The surface covered by this 63-residue minibinder was a patch of β-strands and neighbouring loops on a CheW-like domain-containing protein from Pseudomonadota. It offered a strand available for backbone pairing, several nonpolar side chains and a scattering of charges.

Target sequence: MNAPQRDIRGVMITVNEGRLLLPNASVAEVITYSEPEPVENAPEWLLGRIRWRGWRLPLLSFSRFAGWSKEDGQLGAKVAVLKALGGNPKLPYFAVLSQGFPRLVTVARSALAEAHDIKELPLGIHSRVTLNDDAAVVPDLLSLELLIDKALNQAA

Starting binder sequence: LRFRFTKKDLDIFLHLQKNPVLIKKRKKSDNITEEIYEDADGNRYYLTYDADTDTVTVRVEEA

Modelled complex:
């Protein structure tokens, strides 16, 4: 959010019952969904692990995490591989289930300023924004990373 | 920003990115095709198709 530009480039991800907005810089690659390897004793939102470029990284359903809806990979689903920001060497990347291809969008900085007036948001949500009358959620990616790490440690 | 998918999804991908215009196409080898698309915002999509694996990779260069 520290961009000096008036507009920023984002990636819009459709999930069940909602949309996510991520900075382009947070997304490493979008790939086709494949069935994850389950993680025993993991919460329902941690769908499992997938292989990507030699990594085994966790795949989450944000819709399940946020309590919006049950969500599974379906025909046409994609995976957005994200760069983890916390510097945890055991978790350099994690992934989010996407219903279809994410879209490149341009976000006015004023729309982000309106989202920043939110005082108390659910865990894992940084802000809510409106883009062309469409509501979207900006996830708190650092919080998600920490929660994923905690879930993986507790499942072990 | 990068994408990796099979050729059958290419038309859907381009449609969802608001149908960027093809500005250059080159056959690099018998099995490798390279294309560059540009959208109305000036973003460029560098696409490589590998016929041996039926895989499209796209690298997006933002305006």
């Amino acid at each position: 959010m520290n961009a000096p530009q008036r507009d920023i480039r984002g990636v819009m991800i459709t999930v069940n019952e909602g949309r996510l907005l991520l900075p382009n810089a947070s997304v490493a690659e979008v790939i086709t969904y494949s069935e994850p390897e389950p993680v025993e004793n993991a919460p329902e939102w941690l769908l499992g692990r997938i292989r990507w470029r030699g990594w085994r990284l966790p795949l989450l359903s944000f819709s399940r995490f946020a309590g919006w809806s049950k969500e599974d990979g379906q025909l046409g689903a994609k995976v957005a591989v994200l760069k983890a920001l916390g510097g945890n060497p055991k978790l350099p990347y994690f992934a989010v289930l996407s219903q279809g291809f994410p879209r490149l969008v341009t976000v006015a900085r004023s729309a982000l300023a309106e989202a920043h007036d939110i005082k108390e948001l659910p865990l894992g949500i940084h802000s809510r924004v409106t883009l062309n009358d469409d509501a979207a959620v900006v996830p708190d990616l650092l919080s998600l990373e920490l929660l994923i790490d905690k879930a993986l440690n507790q499942a072990a | 920003l990068r994408f990796r998918f099979t050729k059958k999804d290419l038309d859907i991908f381009l449609h969802l990115q608001k149908n960027p215009v093809l500005i250059k196409k080159r056959k690099k080898s018998d099995n490798i095709t390279e294309e560059i698309y540009e959208d109305a915002d000036g973003n460029r999509y560098y696409l490589t198709y590998d016929a041996d694996t039926d895989t499209v990779t796209v690298r997006v260069e933002e305006a």

Nothing was measured in the laboratory: all structures and binding effects were computed.

In the starting model, binder R2 and R4 paired with the backbone of target V30, while binder F3, F5, D9, F13 and L16 gathered around target F101. Salt bridges joined binder R4 to target E29 and binder D9 to target K78. Each variant was made from, and compared with, the parent sequence, meaning the best design up to that point. All replacements were in the binder.

## Variant 1: F13S

Binder F13, in the first helix, rested against target F101. Carrying F13S, the complex was predicted to be far less stable than with the parent sequence, which was kept. The variant could not be placed reliably on the target. Serine is small and polar, so it probably left bare a nonpolar surface that the ring had covered.

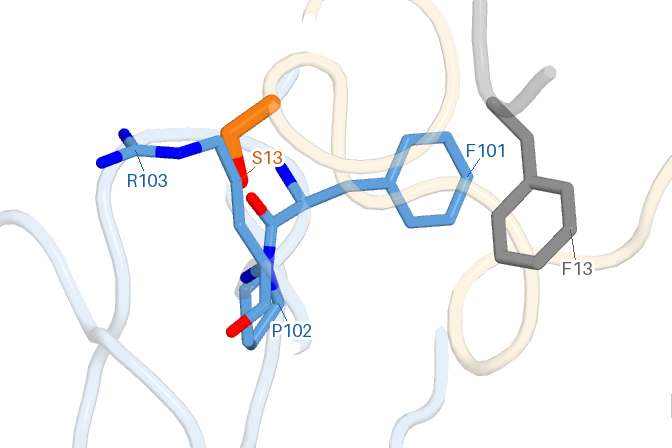
F13S overlaid on the parent's pose near target F101, P102 and R103, with the old side chain gray, the new one orange and target residues blue. Throughout, dashed lines are the polar contacts of just the one model drawn; the discussion ignores those that don't recur across predictions.

## Variant 2: F3Y/Q17L

Binder F3, in the first strand, touched target V30 and F101, and loop residue Q17 hydrogen-bonded to the backbone of target P102 and L104. With both replacements made, binding was expected to be far poorer, and the pair was dropped. No dependable binding arrangement emerged to explain why. Leucine cannot form glutamine's side-chain hydrogen bonds, but this variant did not separate the two changes.

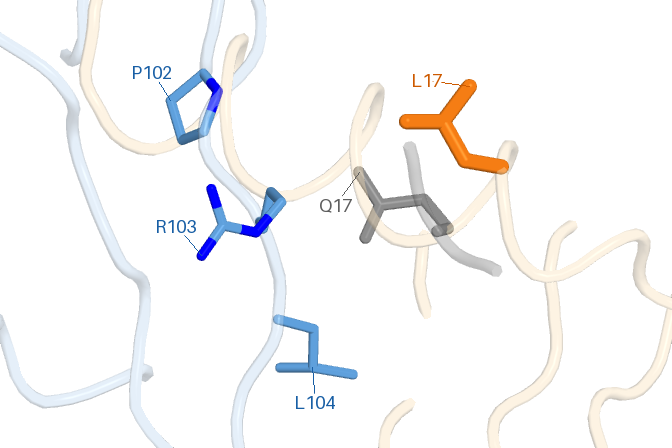
Q17L overlaid on the parent's pose beside target P102, R103 and L104.

## Variant 3: Q17M/V60F/E62S

Binder Q17 bonded to the target backbone, V60 in the fifth strand grazed target L104, and E62 near the C-terminus touched target R9 and hydrogen-bonded to target N24. For this binder, the three replacements greatly hindered predicted binding and were discarded. The position of the binder became uncertain. Lost hydrogen bonds or crowding by the new ring could have contributed.

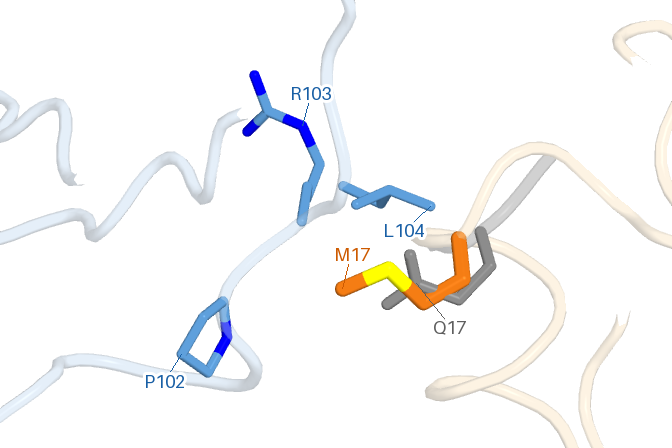
Q17M superimposed on the parent's pose, with target P102, R103 and L104.

## Variant 4: E62L

Here binder E62, lying against target R9 and N24, was replaced alone. With E62L, the binder ended up binding better in the model, and this became the parent sequence.

L62 stayed against target R9 and reached target L104, suggesting that a nonpolar contact was worth more here than the hydrogen bond to target N24. Elsewhere, binder L1 lost touch with target V11, and binder Q17 lost its bonds to the target backbone.

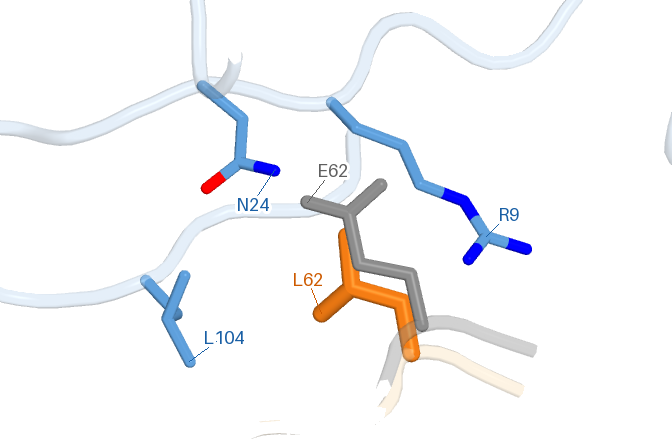
E62L among target R9, N24 and L104.

## Variant 5: R4I/D9I/L62D

Binder R4, in the first strand, and D9, in the first helix, formed the salt bridges to target E29 and K78, while binder L62 lay against target R9 and L104. Carrying these replacements, the modelled complex appeared far less stable, so none was kept. It had no well-defined geometry. Removing both salt bridges while putting a charge beside target L104 plausibly cost too much.

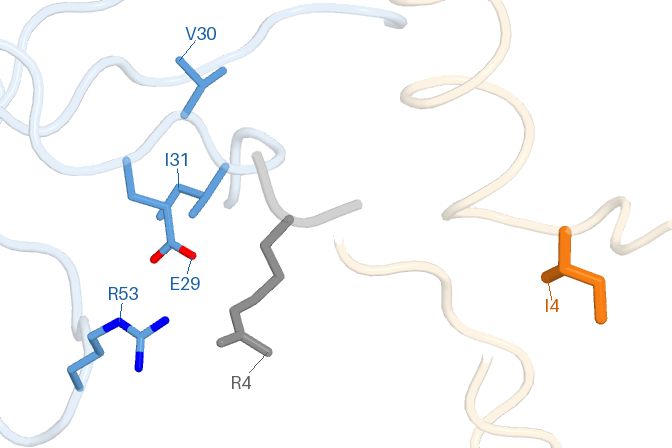
R4I overlaid on the parent's pose near target E29, V30, I31 and R53.

## Variant 6: I12K

In the parent sequence, binder I12 leaned on target F101 from the first helix. With I12K made, binding was predicted to be poorer, and isoleucine stayed. K12 still reached target F101, but its charged tip was probably a poor match for the largely nonpolar cluster around that ring.

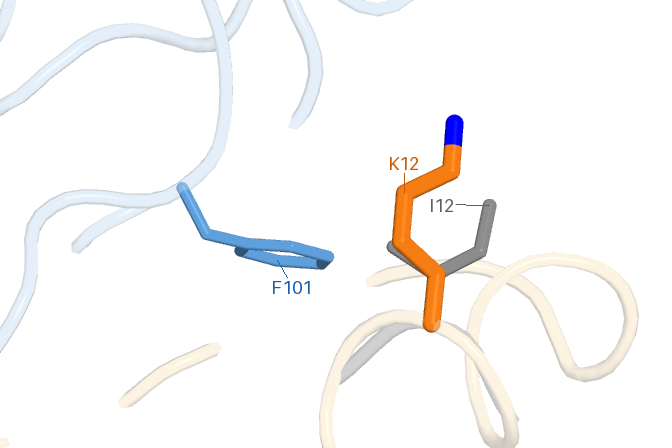
I12K next to target F101.

## Variant 7: R4M

Besides bridging to target E29, binder R4 paired with the backbone of target V30, touched target I31 and sat near the like charge of target R53. For this binder, R4M severely hindered computed binding and was rejected.

M4 kept the backbone pairing and the contact with target I31, but the salt bridge was gone. The attraction to target E29 therefore seemed to outweigh any repulsion from target R53.

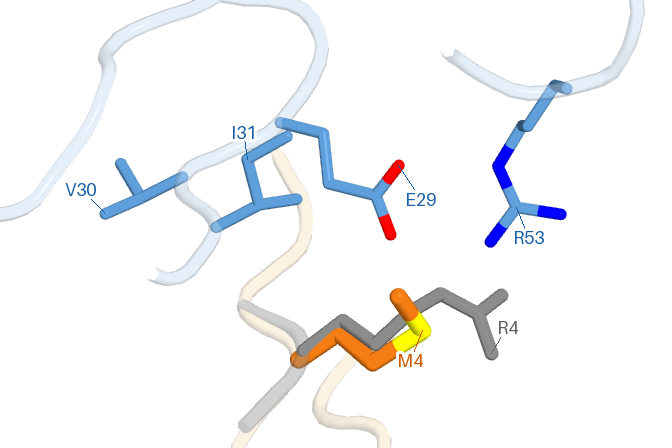
R4M with target E29, V30, I31 and R53.

## Variant 8: L16G/N43D

Binder L16, in the first helix, touched target F101, whereas N43, in the fourth strand, had no consistent partner in this parent. With L16G/N43D, the binder ended up with better predicted binding, and both replacements were carried forward.

D43 formed a salt bridge with target R9 and met target L104, while G16 only brushed target R103. Binder Q17 regained its bond to target P102, binder K18 came against the like-charged target R103, and binder A63 lost a backbone hydrogen bond to target R9. The new salt bridge was a plausible source of the gain, although neither replacement was tested alone.

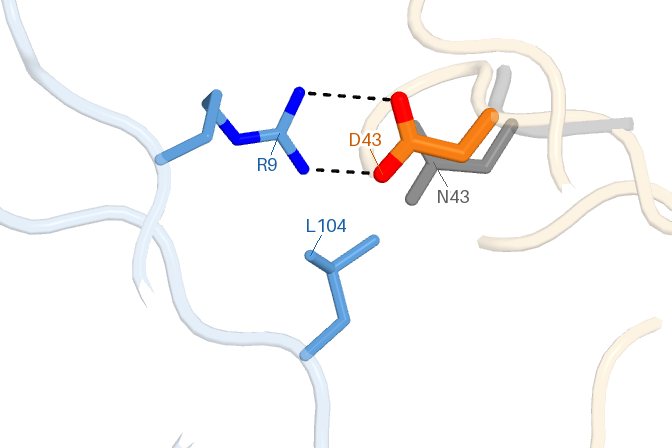
N43D beside target R9 and L104.

## Variant 9: F3Y/I23L

Binder F3 lay against target V30 and F101, and I23, in the second strand, made no lasting contact. Carrying F3Y/I23L, the complex was computed to be about as stable as before, and the parent sequence stood.

Y3 kept the ring's contacts and added a hydrogen bond to the backbone of target P102, while L23 stayed uninvolved. Binder Q17 lost its own bond to target P102, and binder K18 left target R103, so gains and losses may have cancelled.

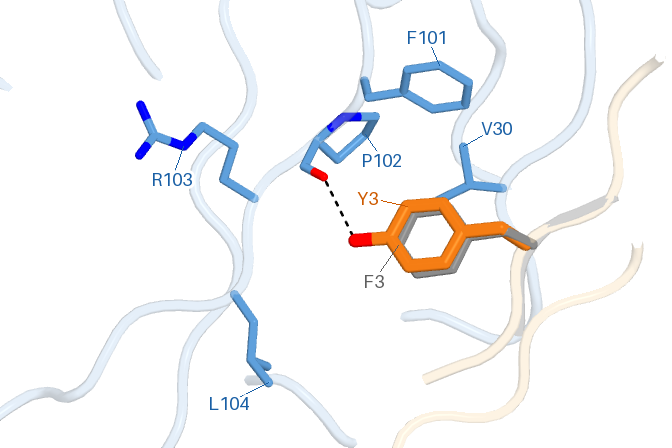
F3Y near target V30, F101 and P102.

## Variant 10: H15Q

Binder H15, in the first helix, had no regular partner on the target. With H15Q made, binding was expected to be comparable, and the replacement was not adopted. Q15 found no partner either. Binder K18 again parted from target R103, which suggested that this contact counted for little overall.

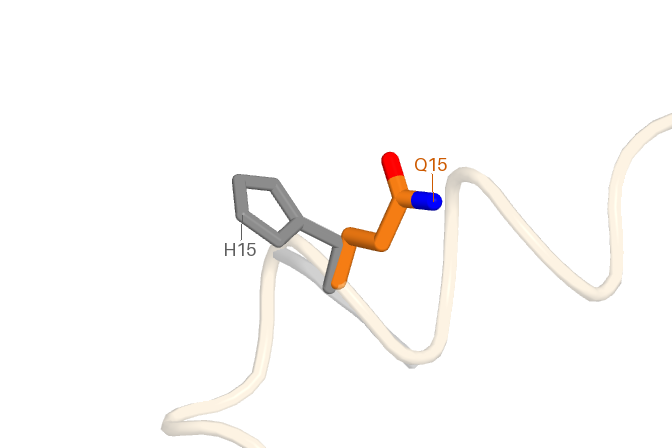
H15Q, with no target residue near enough to be drawn.

## Variant 11: D9Q/D43E/V60I

Binder D9 and D43 formed salt bridges with target K78 and R9, respectively, and binder V60 skimmed target L104. For this binder, the combination was predicted to hinder binding greatly and was set aside. No reliable complex emerged. Glutamine removed one negative charge and glutamate moved another outward, either of which might have disturbed the charge pairing.

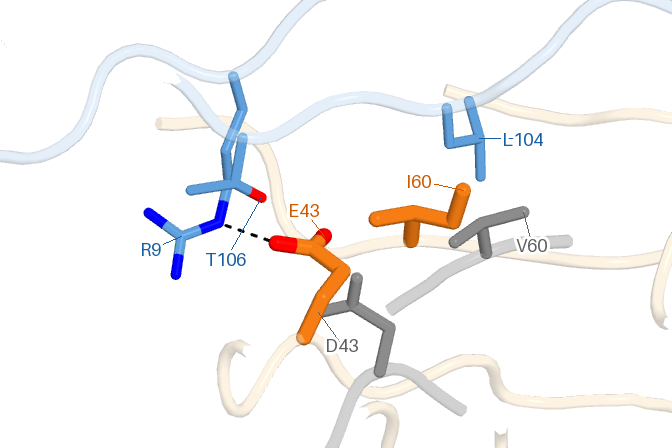
D43E and V60I with target R9, L104 and T106.

## Variant 12: F3Y

Binder F3, against target V30 and F101, was now replaced by itself. As for F3Y, the binder ended up binding about as well as before in the model, and the parent sequence was retained.

Y3 again bonded to the backbone of target P102, while binder Q17 and K18 lost their contacts with target P102 and R103. The hydroxyl apparently exchanged one hydrogen bond for another with no net benefit.

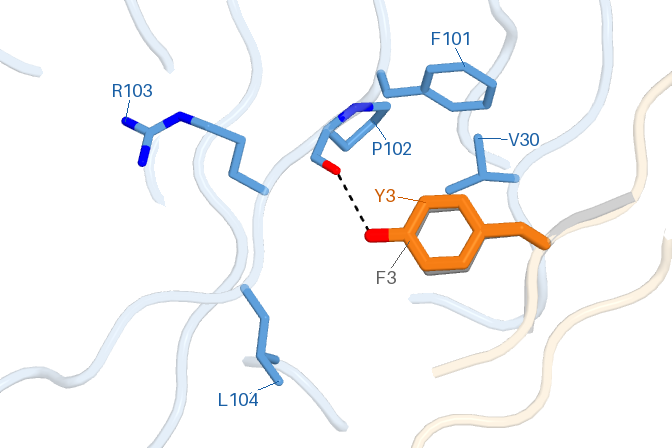
F3Y alongside target V30, F101, P102, R103 and L104.

## Variant 13: L1Y

Binder L1, at the N-terminus, touched target V27. Carrying L1Y, the predicted complex appeared far less stable, and leucine was kept.

Y1 reached target V11, N24, V27 and V30, and binder R2 gained a salt bridge with target E29. These contacts did not explain the loss, a reminder that touching more of a target need not improve a design.

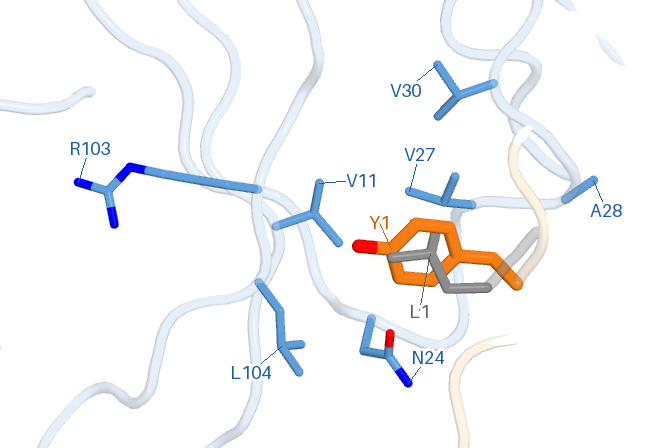
L1Y among target V11, N24, V27 and V30.

## Variant 14: I12T/S29A/T48S

Binder I12 touched target F101, while S29 and T48, in the second and fourth strands, had no persistent contacts. With all three replaced, predicted binding was comparable, and the parent sequence stayed.

T12 still met target F101, and the other two remained uninvolved. Threonine is β-branched like isoleucine and uncharged, which may be why it was tolerated where lysine was not.

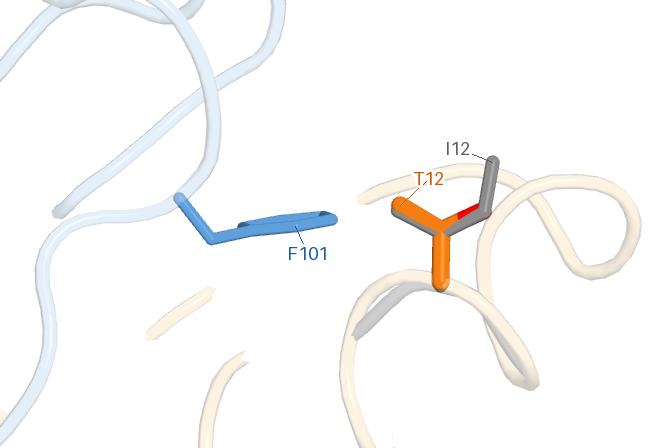
I12T next to target F101.

## Variant 15: F13P/A63E

Binder F13 lay against target F101, and the terminal A63 made only glancing contact with target R9. For this binder, F13P/A63E sharply hindered modelled binding and was dropped. The binder had no clear placement. Proline removes the ring and tends to disrupt helices, which would fit the result for F13S, though a contribution from A63E could not be excluded.

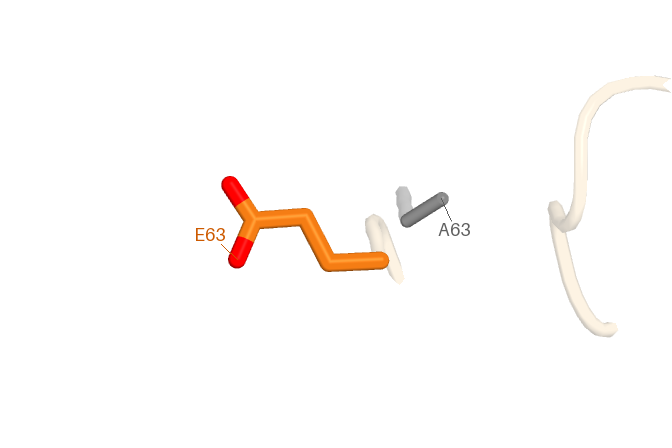
A63E overlaid on the parent's pose, with no target residue close enough to be drawn.

## Variant 16: R4K/F5W/D41N

Binder R4 bridged to target E29, its strand neighbour F5 touched target F101, and loop residue D41 hydrogen-bonded to target T106. With these replacements, the binder ended up with far worse predicted binding, and none was retained.

No trustworthy geometry was obtained. Although each change looked conservative, lysine has a shorter reach than arginine, tryptophan needs more room and asparagine lacks a charge. Any of these could have mattered.

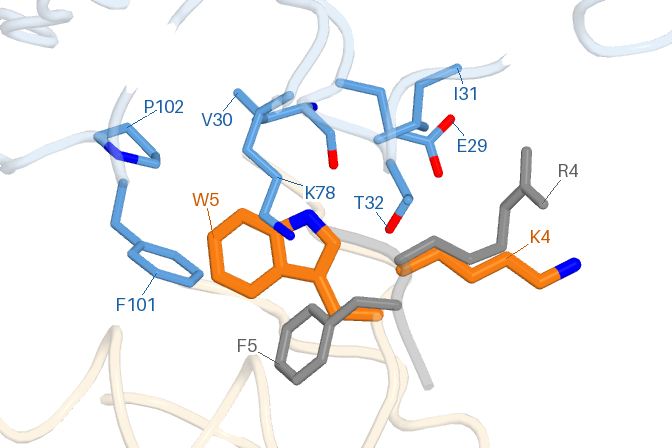
R4K and F5W near target E29, V30, I31, K78 and F101.

## Variant 17: F3V/R4K/Q17D

Binder F3 touched target V30 and F101, binder R4 paired with target E29, and binder Q17 bonded to the backbone of target P102. Carrying F3V/R4K/Q17D, the complex was expected to be far less stable, and the parent sequence remained.

The binding arrangement was again unresolved. Valine may have covered too little of the nonpolar patch, and aspartate cannot donate a side-chain hydrogen bond. R4K had appeared only in combinations, so its own effect was unknown.

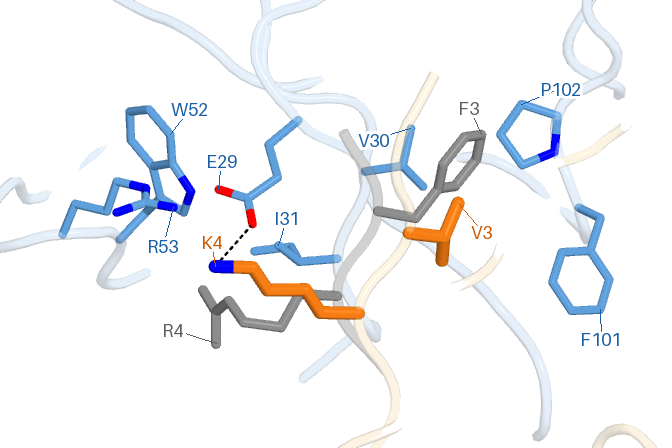
R4K and F3V with target E29, V30, R53 and F101.

## Variant 18: T6I/D9A

Binder T6, in the first strand, lightly touched target T32, while binder D9 bridged to target K78 and lay against target F101. With T6I/D9A made, binding was predicted to be far poorer, and the pair was discarded.

The binder could not be positioned with any certainty. Every variant lacking D9 had fared much worse, hinting that its salt bridge mattered, although each carried other replacements too.

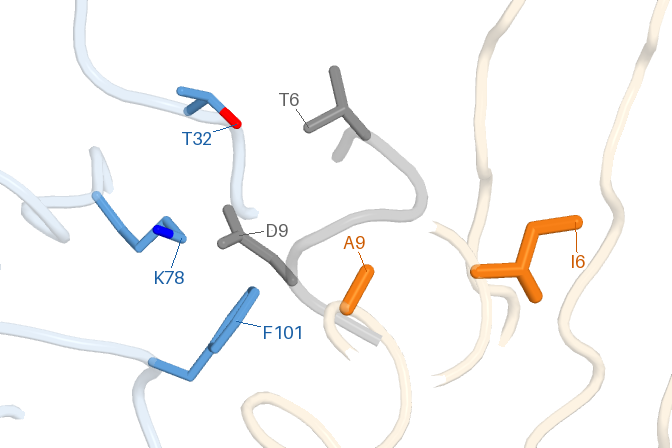
D9A and T6I superimposed on the parent's pose near target T32, K78 and F101.

## Variant 19: F3Y/Q17L/T55I

Binder F3 rested against target V30 and F101, binder Q17 bonded to target P102, and binder T55, in the fifth strand, had no stable contact. For this binder, the three replacements helped predicted binding and were carried forward.

Y3 kept the ring's contacts and bonded to the backbone of target P102, L17 grazed target R103, and I55 stayed uninvolved. The backbones of binder I12 and F13 gained hydrogen bonds to target R103, while binder K18 lost its contact with that like charge.

This rearrangement may have supplied the gain, but no single replacement could be credited. F3Y/Q17L had fared far worse in the starting design, so its effect apparently depended on T55I, on the replacements adopted in between, or on both.

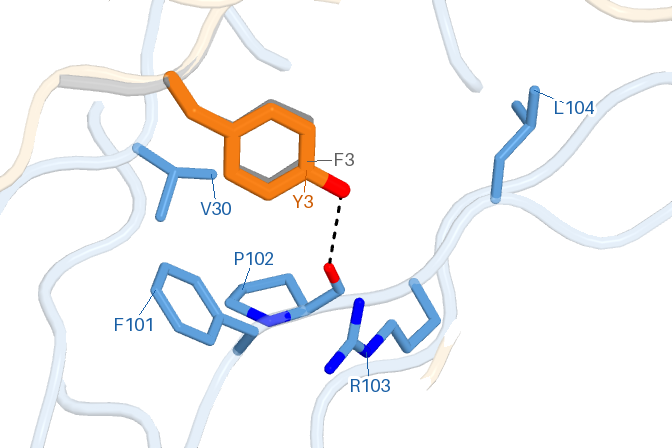
F3Y with target V30, F101, P102, R103 and L104.

## What the predictions favor

The best design was variant 19, carrying F3Y/L16G/Q17L/N43D/T55I/E62L. It was predicted to bind far better than the starting binder, and its interface was modelled with confidence.

Final binder sequence: LRYRFTKKDLDIFLHGLKNPVLIKKRKKSDNITEEIYEDADGDRYYLTYDADTDIVTVRVELA

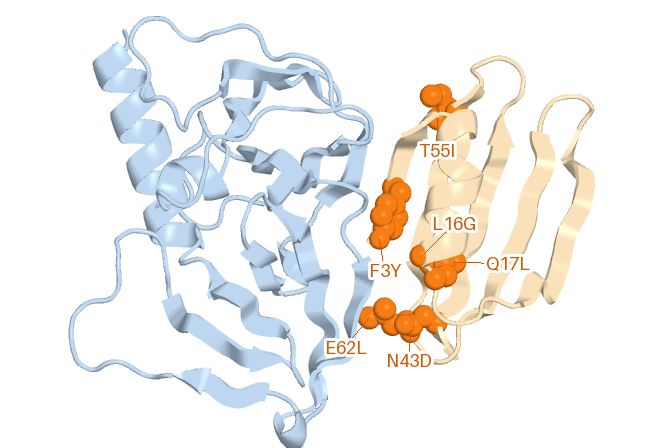
The whole final complex, with the target pale blue, the binder pale orange and side chains that differ from the start as orange spheres.

The predictions favor a binder whose first strand pairs with the backbone of target V30 and which surrounds target F101 with aromatic rings at positions 3, 5 and 13 and an uncharged side chain at 12. Either phenylalanine or tyrosine can serve at position 3. Around this core they favor complementary charges: arginine at 4 for target E29 and, on less direct evidence, aspartate at 9 for target K78 and at 43 for target R9. At binder position 62, beside target R9 and L104, leucine is preferred to glutamate.

The clearest things to avoid in the binder are losing the ring at 13, removing the charge at 4, and placing lysine at 12 or tyrosine at 1. Mild replacements at binder positions without lasting target contacts, such as 15, 23, 29 and 48, are expected to change little.